# Designing a nanobody against an RNA-binding S4 domain-containing protein

Target, an RNA-binding S4 domain-containing protein from Acidobacteriota: MADRVRLDVFLDVACLAKTRSQAKELCDGGKVEVNGERAKPHRLVGAGDRIKLTLGPGRKREVVVREVRDTHVSKAEARTLYEDVTPPPTPEELALRRMAPPPAPPKGWGRPEKKDRRALERLRGRK

Starting nanobody, numbered sequentially along its chain: QVQLVESGGGLVQPGRSLRLSCAASGYTLSGNPVAWYRQAPGKQRELVASIFSDGSTIYADSVKGRFTISRDNGKNTVYLQMNSLKPEDTAVYYCNVQKGNYWGQGTQVTVSS

Co-folded model of the target and the binder:
Amino acid sequence: MADRVRLDVFLDVACLAKTRSQAKELCDGGKVEVNGERAKPHRLVGAGDRIKLTLGPGRKREVVVREVRDTHVSKAEARTLYEDVTPPPTPEELALRRMAPPPAPPKGWGRPEKKDRRALERLRGRK
Amino acid sequence: QVQLVESGGGLVQPGRSLRLSCAASGYTLSGNPVAWYRQAPGKQRELVASIFSDGSTIYADSVKGRFTISRDNGKNTVYLQMNSLKPEDTAVYYCNVQKGNYWGQGTQVTVSS
Repeated sequence: MADRVRLDVFLDVACLAKTRSQAKELCDGGKVEVNGERAKPHRLVGAGDRIKLTLGPGRKREVVVREVRDTHVSKAEARTLYEDVTPPPTPEELALRRMAPPPAPPKGWGRPEKKDRRALERLRGRK
Repeated sequence: QVQLVESGGGLVQPGRSLRLSCAASGYTLSGNPVAWYRQAPGKQRELVASIFSDGSTIYADSVKGRFTISRDNGKNTVYLQMNSLKPEDTAVYYCNVQKGNYWGQGTQVTVSS
């Protein structure tokens, strides 16, 4: 039974990140703290560690580790690996959520615009 | 306002027992994970024990089998029973209410022959 696992493994197995790659990206981006310190993906974590995730402007999640696993488990079991201790958002955090614009669509956000351009080209297309 | 007051510390001989209390006012402890931490001079603060909202507990390896964390919701208080105390247990002990991250001012425990 593992007493500690890598932070990126824990985030993935506990379903606090969608994938291990996303967990690594969060850690490398400075979005994850363990016990108040920014933590790298290889940081070992175990029962009792406090993990804070910064998920966007005014958006956070805080958990306390109950136990760790190094293999995937069901979603229901994943929720038992920690306790969510996220405080209610502050008024400042709520304001930040409202002030943060949606991220710009990536270049090539083309589902509706690509289809719309093709429709416009057909309308114009035969000169 | 939220206030946490630790009490029960003191000077004791090795092998003896102390019971620490963390009493909360302005906040209800039931349903909130509570932890005890300790900090010895010149060292980083370390986790000693936690009690989760469902009553389950975890302990640092150095205190397993000697310390017991418990909660009395009727008194809005969390306890740390410390048995078989060792000089290595000498530290200031702090109570931490984890939702909201509230801390008390600490109580000194000194174990010395």

Every structure and binding effect here is inferred by computation rather than observed.

1. The first design applies F52→L + S56→L to CDR2 of the starting binder, our initial incumbent. F52 rests against target V64, R66 and E83, and S56 hydrogen-bonds to R66. The pair presumably makes the binder inferior to the incumbent. L52 reaches only R66 and L56 just grazes it, although binder I58 gains contact with target G48. Lost packing and the lost hydrogen bond may both matter.

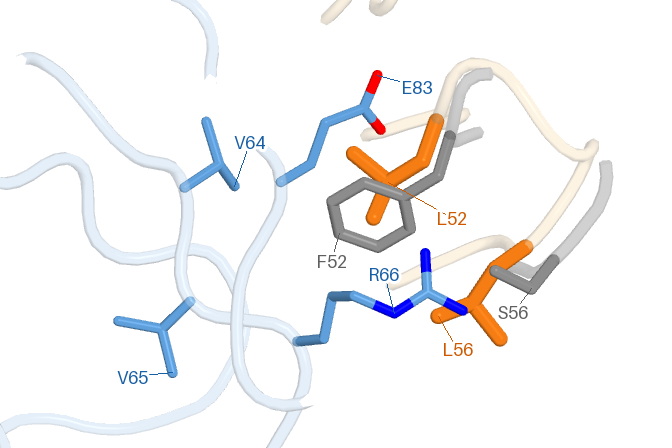
F52→L + S56→L beside target V64, V65, R66 and E83, with old side chains gray, new ones orange and target residues blue. The close-ups each come from a single predicted structure, whose polar contacts are dashed; some don't hold up in repeat predictions, and the text doesn't count them.

2. F52→R puts a positive charge in place of the ring lying on target V64, R66 and E83. Per the model, this probably impairs recognition severely. No reliable pose emerges, but arginine plausibly suits neither the greasy V64 nor the like-charged R66.

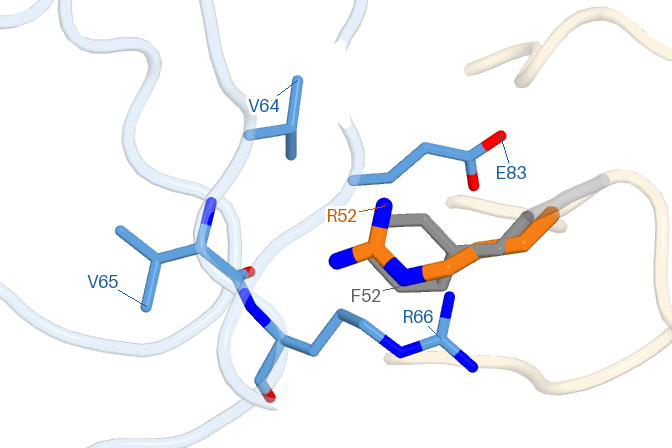
F52→R overlaid on the incumbent's pose, near target V64, V65, R66 and E83.

3. Binder S53 hydrogen-bonds to target E83 through both backbone and side chain. The swap is S53→I, and the predicted verdict is strongly destabilizing for binding. The complex cannot be modelled with confidence. Isoleucine has no hydroxyl to offer the carboxylate, and its bulk may disturb the backbone bond too.

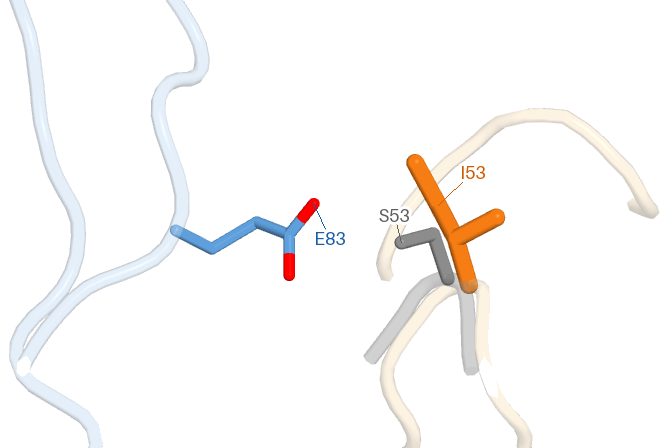
S53→I beside target E83.

4. F52→S trades the ring covering target V64, R66 and E83 for a small polar group. Were the binder to take this on, the expected result would be a large loss of binding. The pose becomes uncertain, perhaps because serine leaves that surface uncovered.

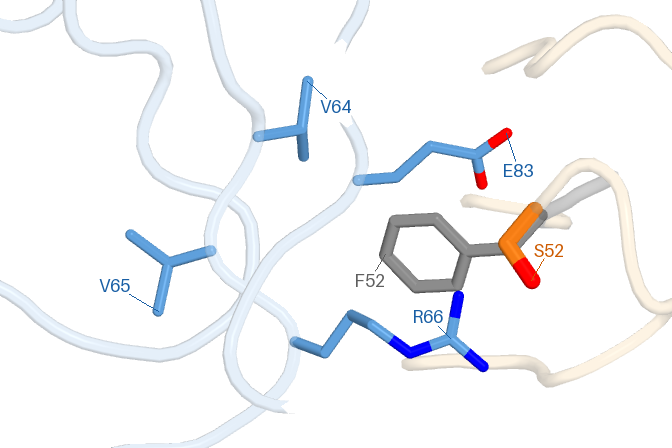
F52→S overlaid on the incumbent's pose, near target V64, V65, R66 and E83.

5. F52→L + S53→T alters both the ring on target V64, R66 and E83 and the serine bonded to E83. The computed consequence is greatly weakened binding, with no dependable pose. Design 1 holds a pose with L52, which casts suspicion on threonine's extra methyl group, but neither swap is tested alone.

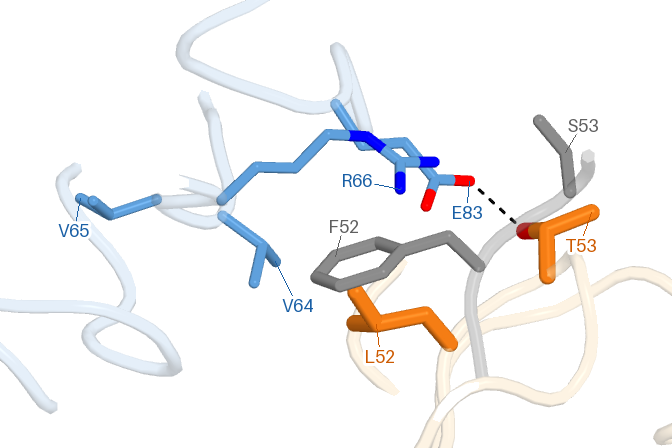
F52→L + S53→T beside target V64, V65, R66 and E83.

6. F52→Y adds a hydroxyl to the ring that contacts target V64, R66 and E83. Predicted affinity declines steeply from the incumbent's, and the binder cannot be placed confidently. Aromaticity is evidently not enough: the site may have neither room nor a partner for the hydroxyl.

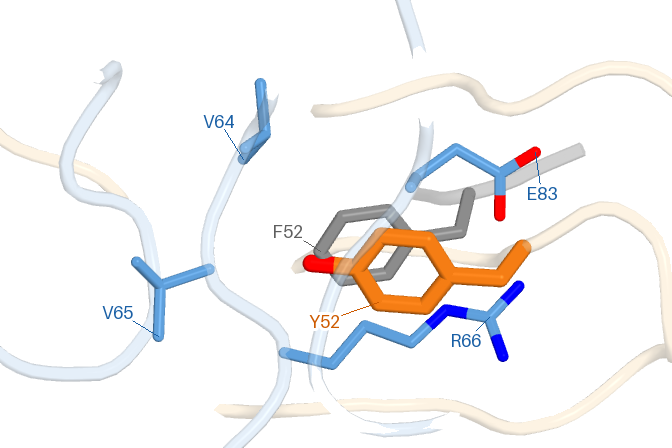
F52→Y beside target V64, V65, R66 and E83.

7. Q98→P + N101→H changes CDR3, where Q98 makes a backbone hydrogen bond with target R50 and N101 leans against the same arginine. The pair presumably makes a superior binder, and it becomes the incumbent. P98 settles against target V64 and V85, while H101 hydrogen-bonds to target E62. A nonpolar ring suits valines and a hydrogen-bond donor suits glutamate, so either swap could be responsible.

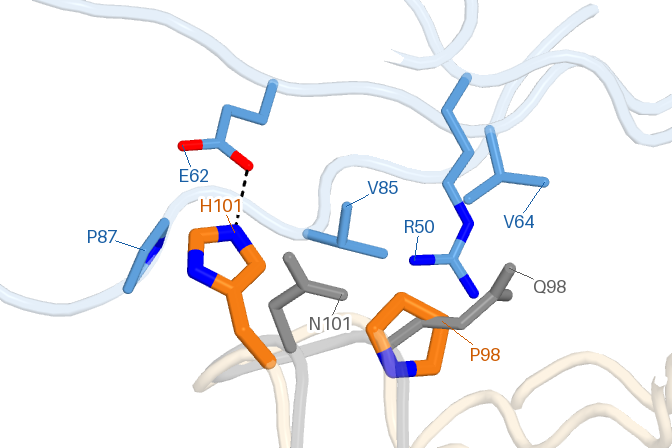
Q98→P + N101→H among target R50, E62, V64, V85 and P87.

8. S53→N replaces the binder hydroxyl bonded to target E83 with an amide. The model suggests that recognition is badly impaired, and it finds no trustworthy pose. Asparagine can donate hydrogen bonds, so polarity alone seems insufficient, and serine's small size may be what counts.

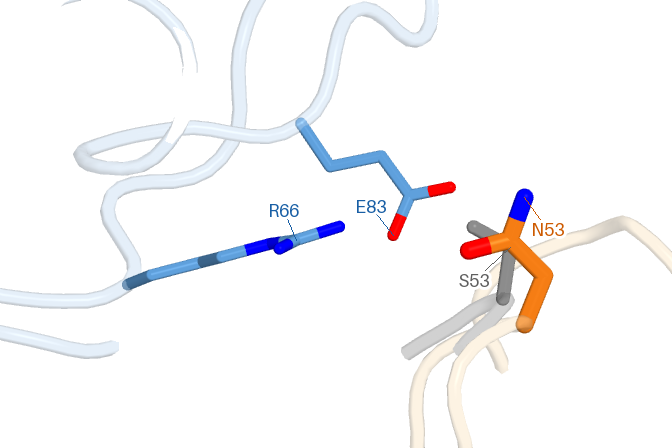
S53→N overlaid on the incumbent's pose, near target R66 and E83.

9. Binder I58, in CDR2, sits against A47 in a target loop. For I58→F, the computed verdict is heavily destabilizing. There is no convincing pose to inspect, but a rigid aromatic ring may be too large for this spot.

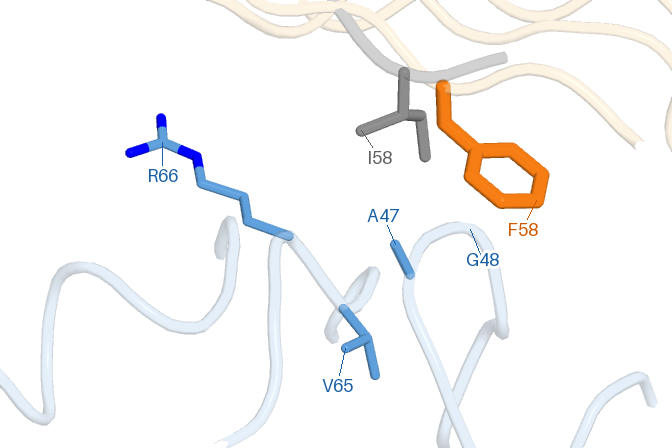
I58→F beside target A47, G48, V65 and R66.

10. K99→V shortens a CDR3 side chain that lies along target V85 and T86. With this swap, we would expect a loss of binding. V99 keeps the V85 contact but no longer reaches T86, which suggests that length or a polar tip is useful here.

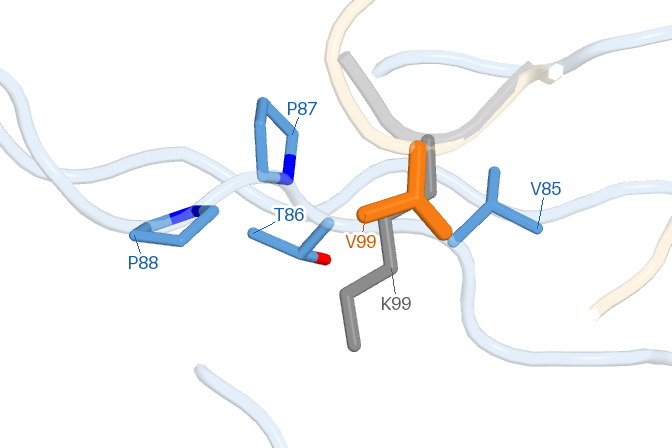
K99→V beside target V85, T86, P87 and P88.

11. N96→S shrinks a CDR3 residue that only brushes target R50. The predicted consequence is weakened binding. Yet S96 forms a hydrogen bond to R50, so the contacts do not explain the result. Drawing a new bond does not guarantee a better design.

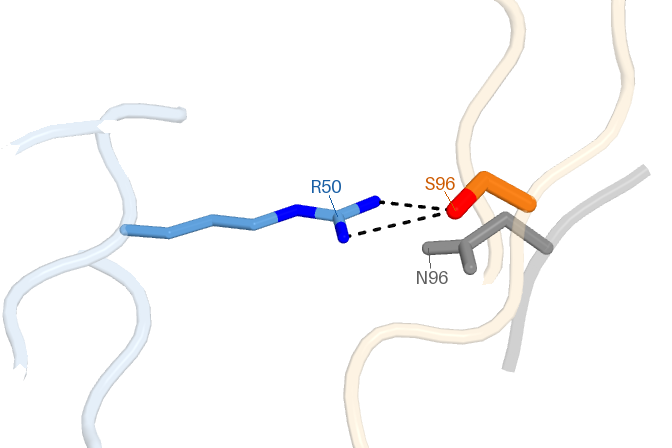
N96→S beside target R50.

12. D54→I replaces the CDR2 aspartate that forms a salt bridge with target R66. Modelled affinity falls far below the incumbent's. I54 still touches R66, but nonpolar contact is apparently a poor substitute for pairing with the arginine's charge.

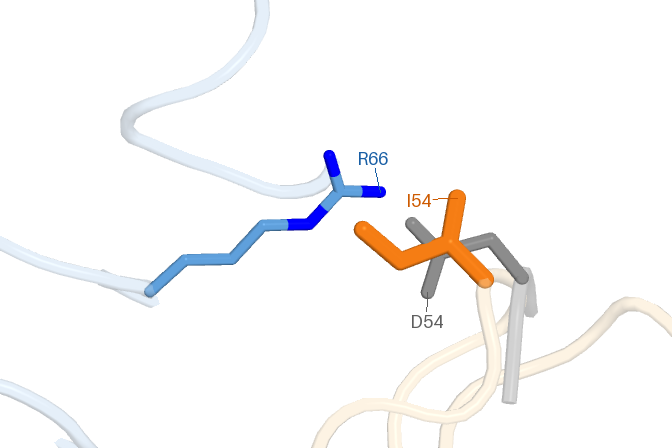
D54→I beside target R66.

13. K99→R keeps the positive charge on the binder side chain running along target V85 and T86. This presumably makes the binder superior to the incumbent, which it replaces. R99 retains the V85 contact and hydrogen-bonds to the backbone of target D84 and T86. Its broad guanidinium group can likely bridge backbone carbonyls in a way that lysine and valine cannot.

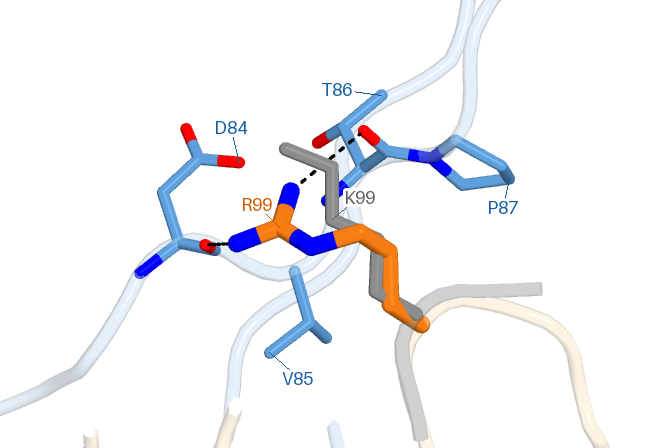
K99→R beside target D84, V85, T86 and P87.

14. S53→Q puts a longer amide where the binder's serine bonds to target E83. According to the model, recognition probably suffers greatly. No pose is credible, consistent with a position too cramped to use extra reach.

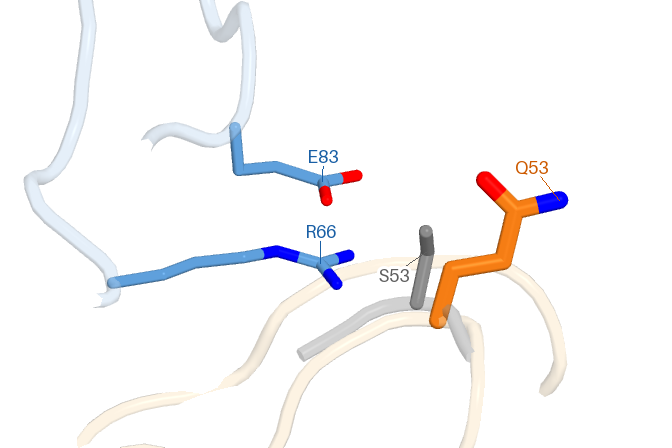
S53→Q beside target R66 and E83.

15. Binder P33, in CDR1, touches target E83 and V85. The swap P33→L is predicted to stabilize binding, and it joins the incumbent. L33 keeps both contacts, extends to target V64 and adds a backbone hydrogen bond to E83. The gain may be twofold: leucine covers more of the valines, and it has the backbone NH that proline lacks.

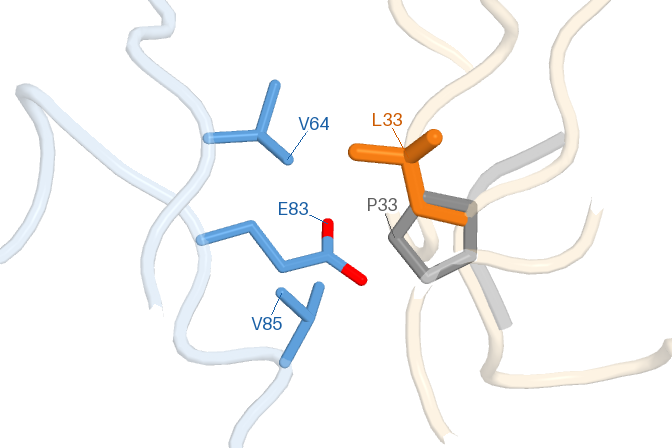
P33→L beside target V64, E83 and V85.

16. P98→W greatly enlarges a binder residue now nestled against target R50, V64 and V85. We would expect essentially no change in binding, so the incumbent stays. W98 contacts R50 and V85 but not V64, and the hydrogen bond that binder N96 makes to R50 in the incumbent disappears. The broad ring may roughly repay those losses.

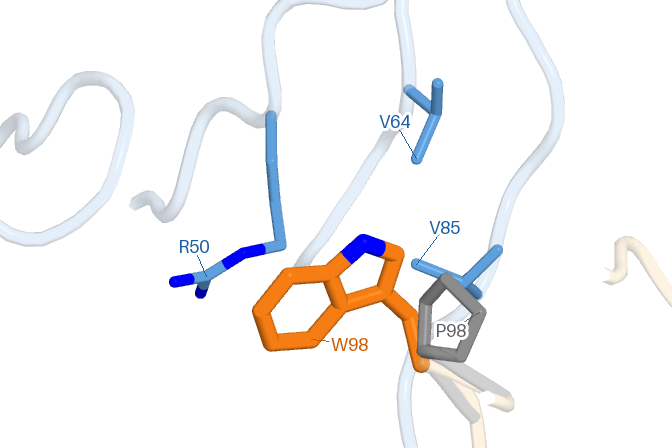
P98→W beside target R50, V64 and V85.

17. P98→Y tries a different aromatic in place of the proline on target R50, V64 and V85. The modelled consequence is sharply weakened binding. Y98 touches all three residues, while the bond from binder N96 to R50 is lost. Tryptophan loses that bond too, so the contacts leave the gap between the two unexplained.

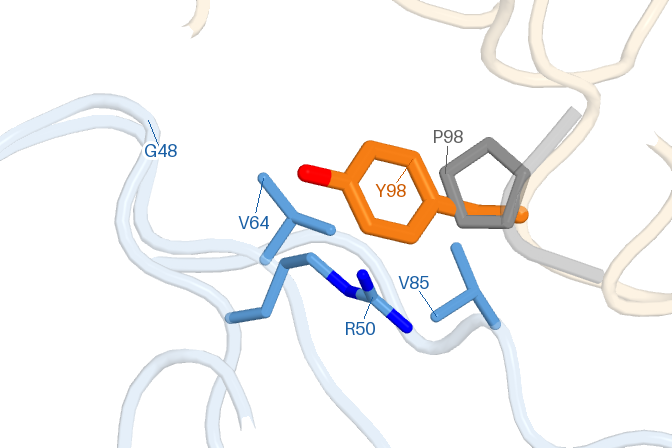
P98→Y beside target G48, R50, V64 and V85.

18. S53→E places an acid at the binder position that hydrogen-bonds to target E83. Computed affinity drops far below the incumbent's, and the pose is unresolved. Repulsion from E83 may add to the size problem that every replacement for this serine seems to share.

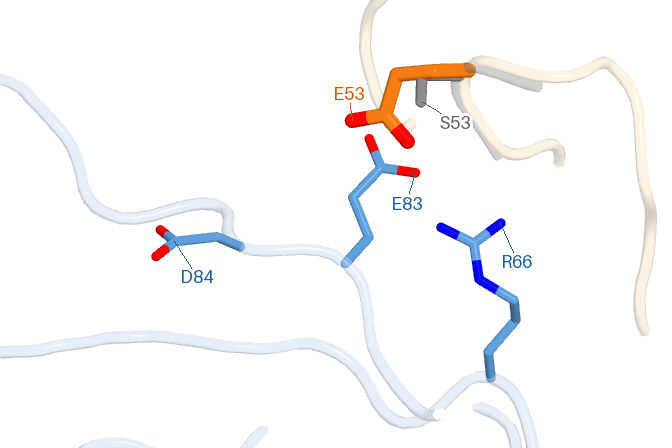
S53→E overlaid on the incumbent's pose, near target R66, E83 and D84.

19. I58→L moves the branch point of the binder side chain resting on target A47. This presumably leaves the binder on par with the incumbent, which is retained. L58 makes the same contact. Read alongside design 9, this suggests that a medium aliphatic side chain fits, whichever way it branches.

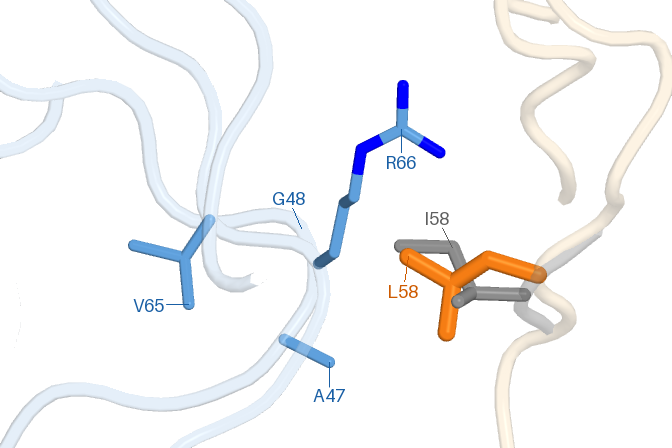
I58→L beside target A47, G48, V65 and R66.

The best design overall comes from design 15 and carries P33→L + Q98→P + K99→R + N101→H. It is predicted to bind far better than the starting nanobody, with a confidently modelled interface.

Final sequence: QVQLVESGGGLVQPGRSLRLSCAASGYTLSGNLVAWYRQAPGKQRELVASIFSDGSTIYADSVKGRFTISRDNGKNTVYLQMNSLKPEDTAVYYCNVPRGHYWGQGTQVTVSS

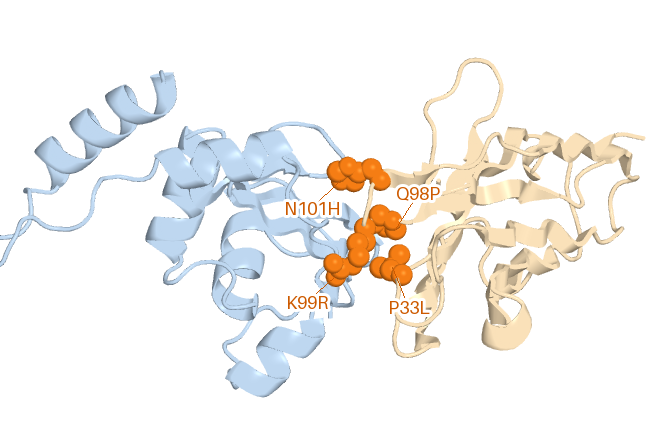
The final complex, with the target pale blue, the binder pale orange and side chains that differ from the start as orange spheres.

What does this target want from a binder? The predictions favor keeping the CDR2 core intact: F52 spread over target V64, V65, R66 and E83, a small S53 hydrogen-bonded to E83, and an acidic D54 paired with R66. Binder S56 also bonds to R66, though its value is not isolated. At the edge, isoleucine or leucine at binder 58 suits target A47, while framework L47, never varied, rests on target G48.

The predicted gains lie in CDR1 and CDR3. Binder 33 favors leucine, which covers target V64 and V85 and offers E83 a backbone hydrogen bond. Binder 99 favors arginine, which reaches the backbone of target D84 and T86. Binder P98 and H101 are supported as a pair, one against the target's valines and the other bonded to E62, and N96 is worth keeping beside target R50.

The predictions disfavor replacing the binder's phenylalanine at 52, even with tyrosine, enlarging 53, or trading the charge at 54 for a nonpolar group. They also argue against phenylalanine at 58, serine at 96, tyrosine at 98 and valine at 99.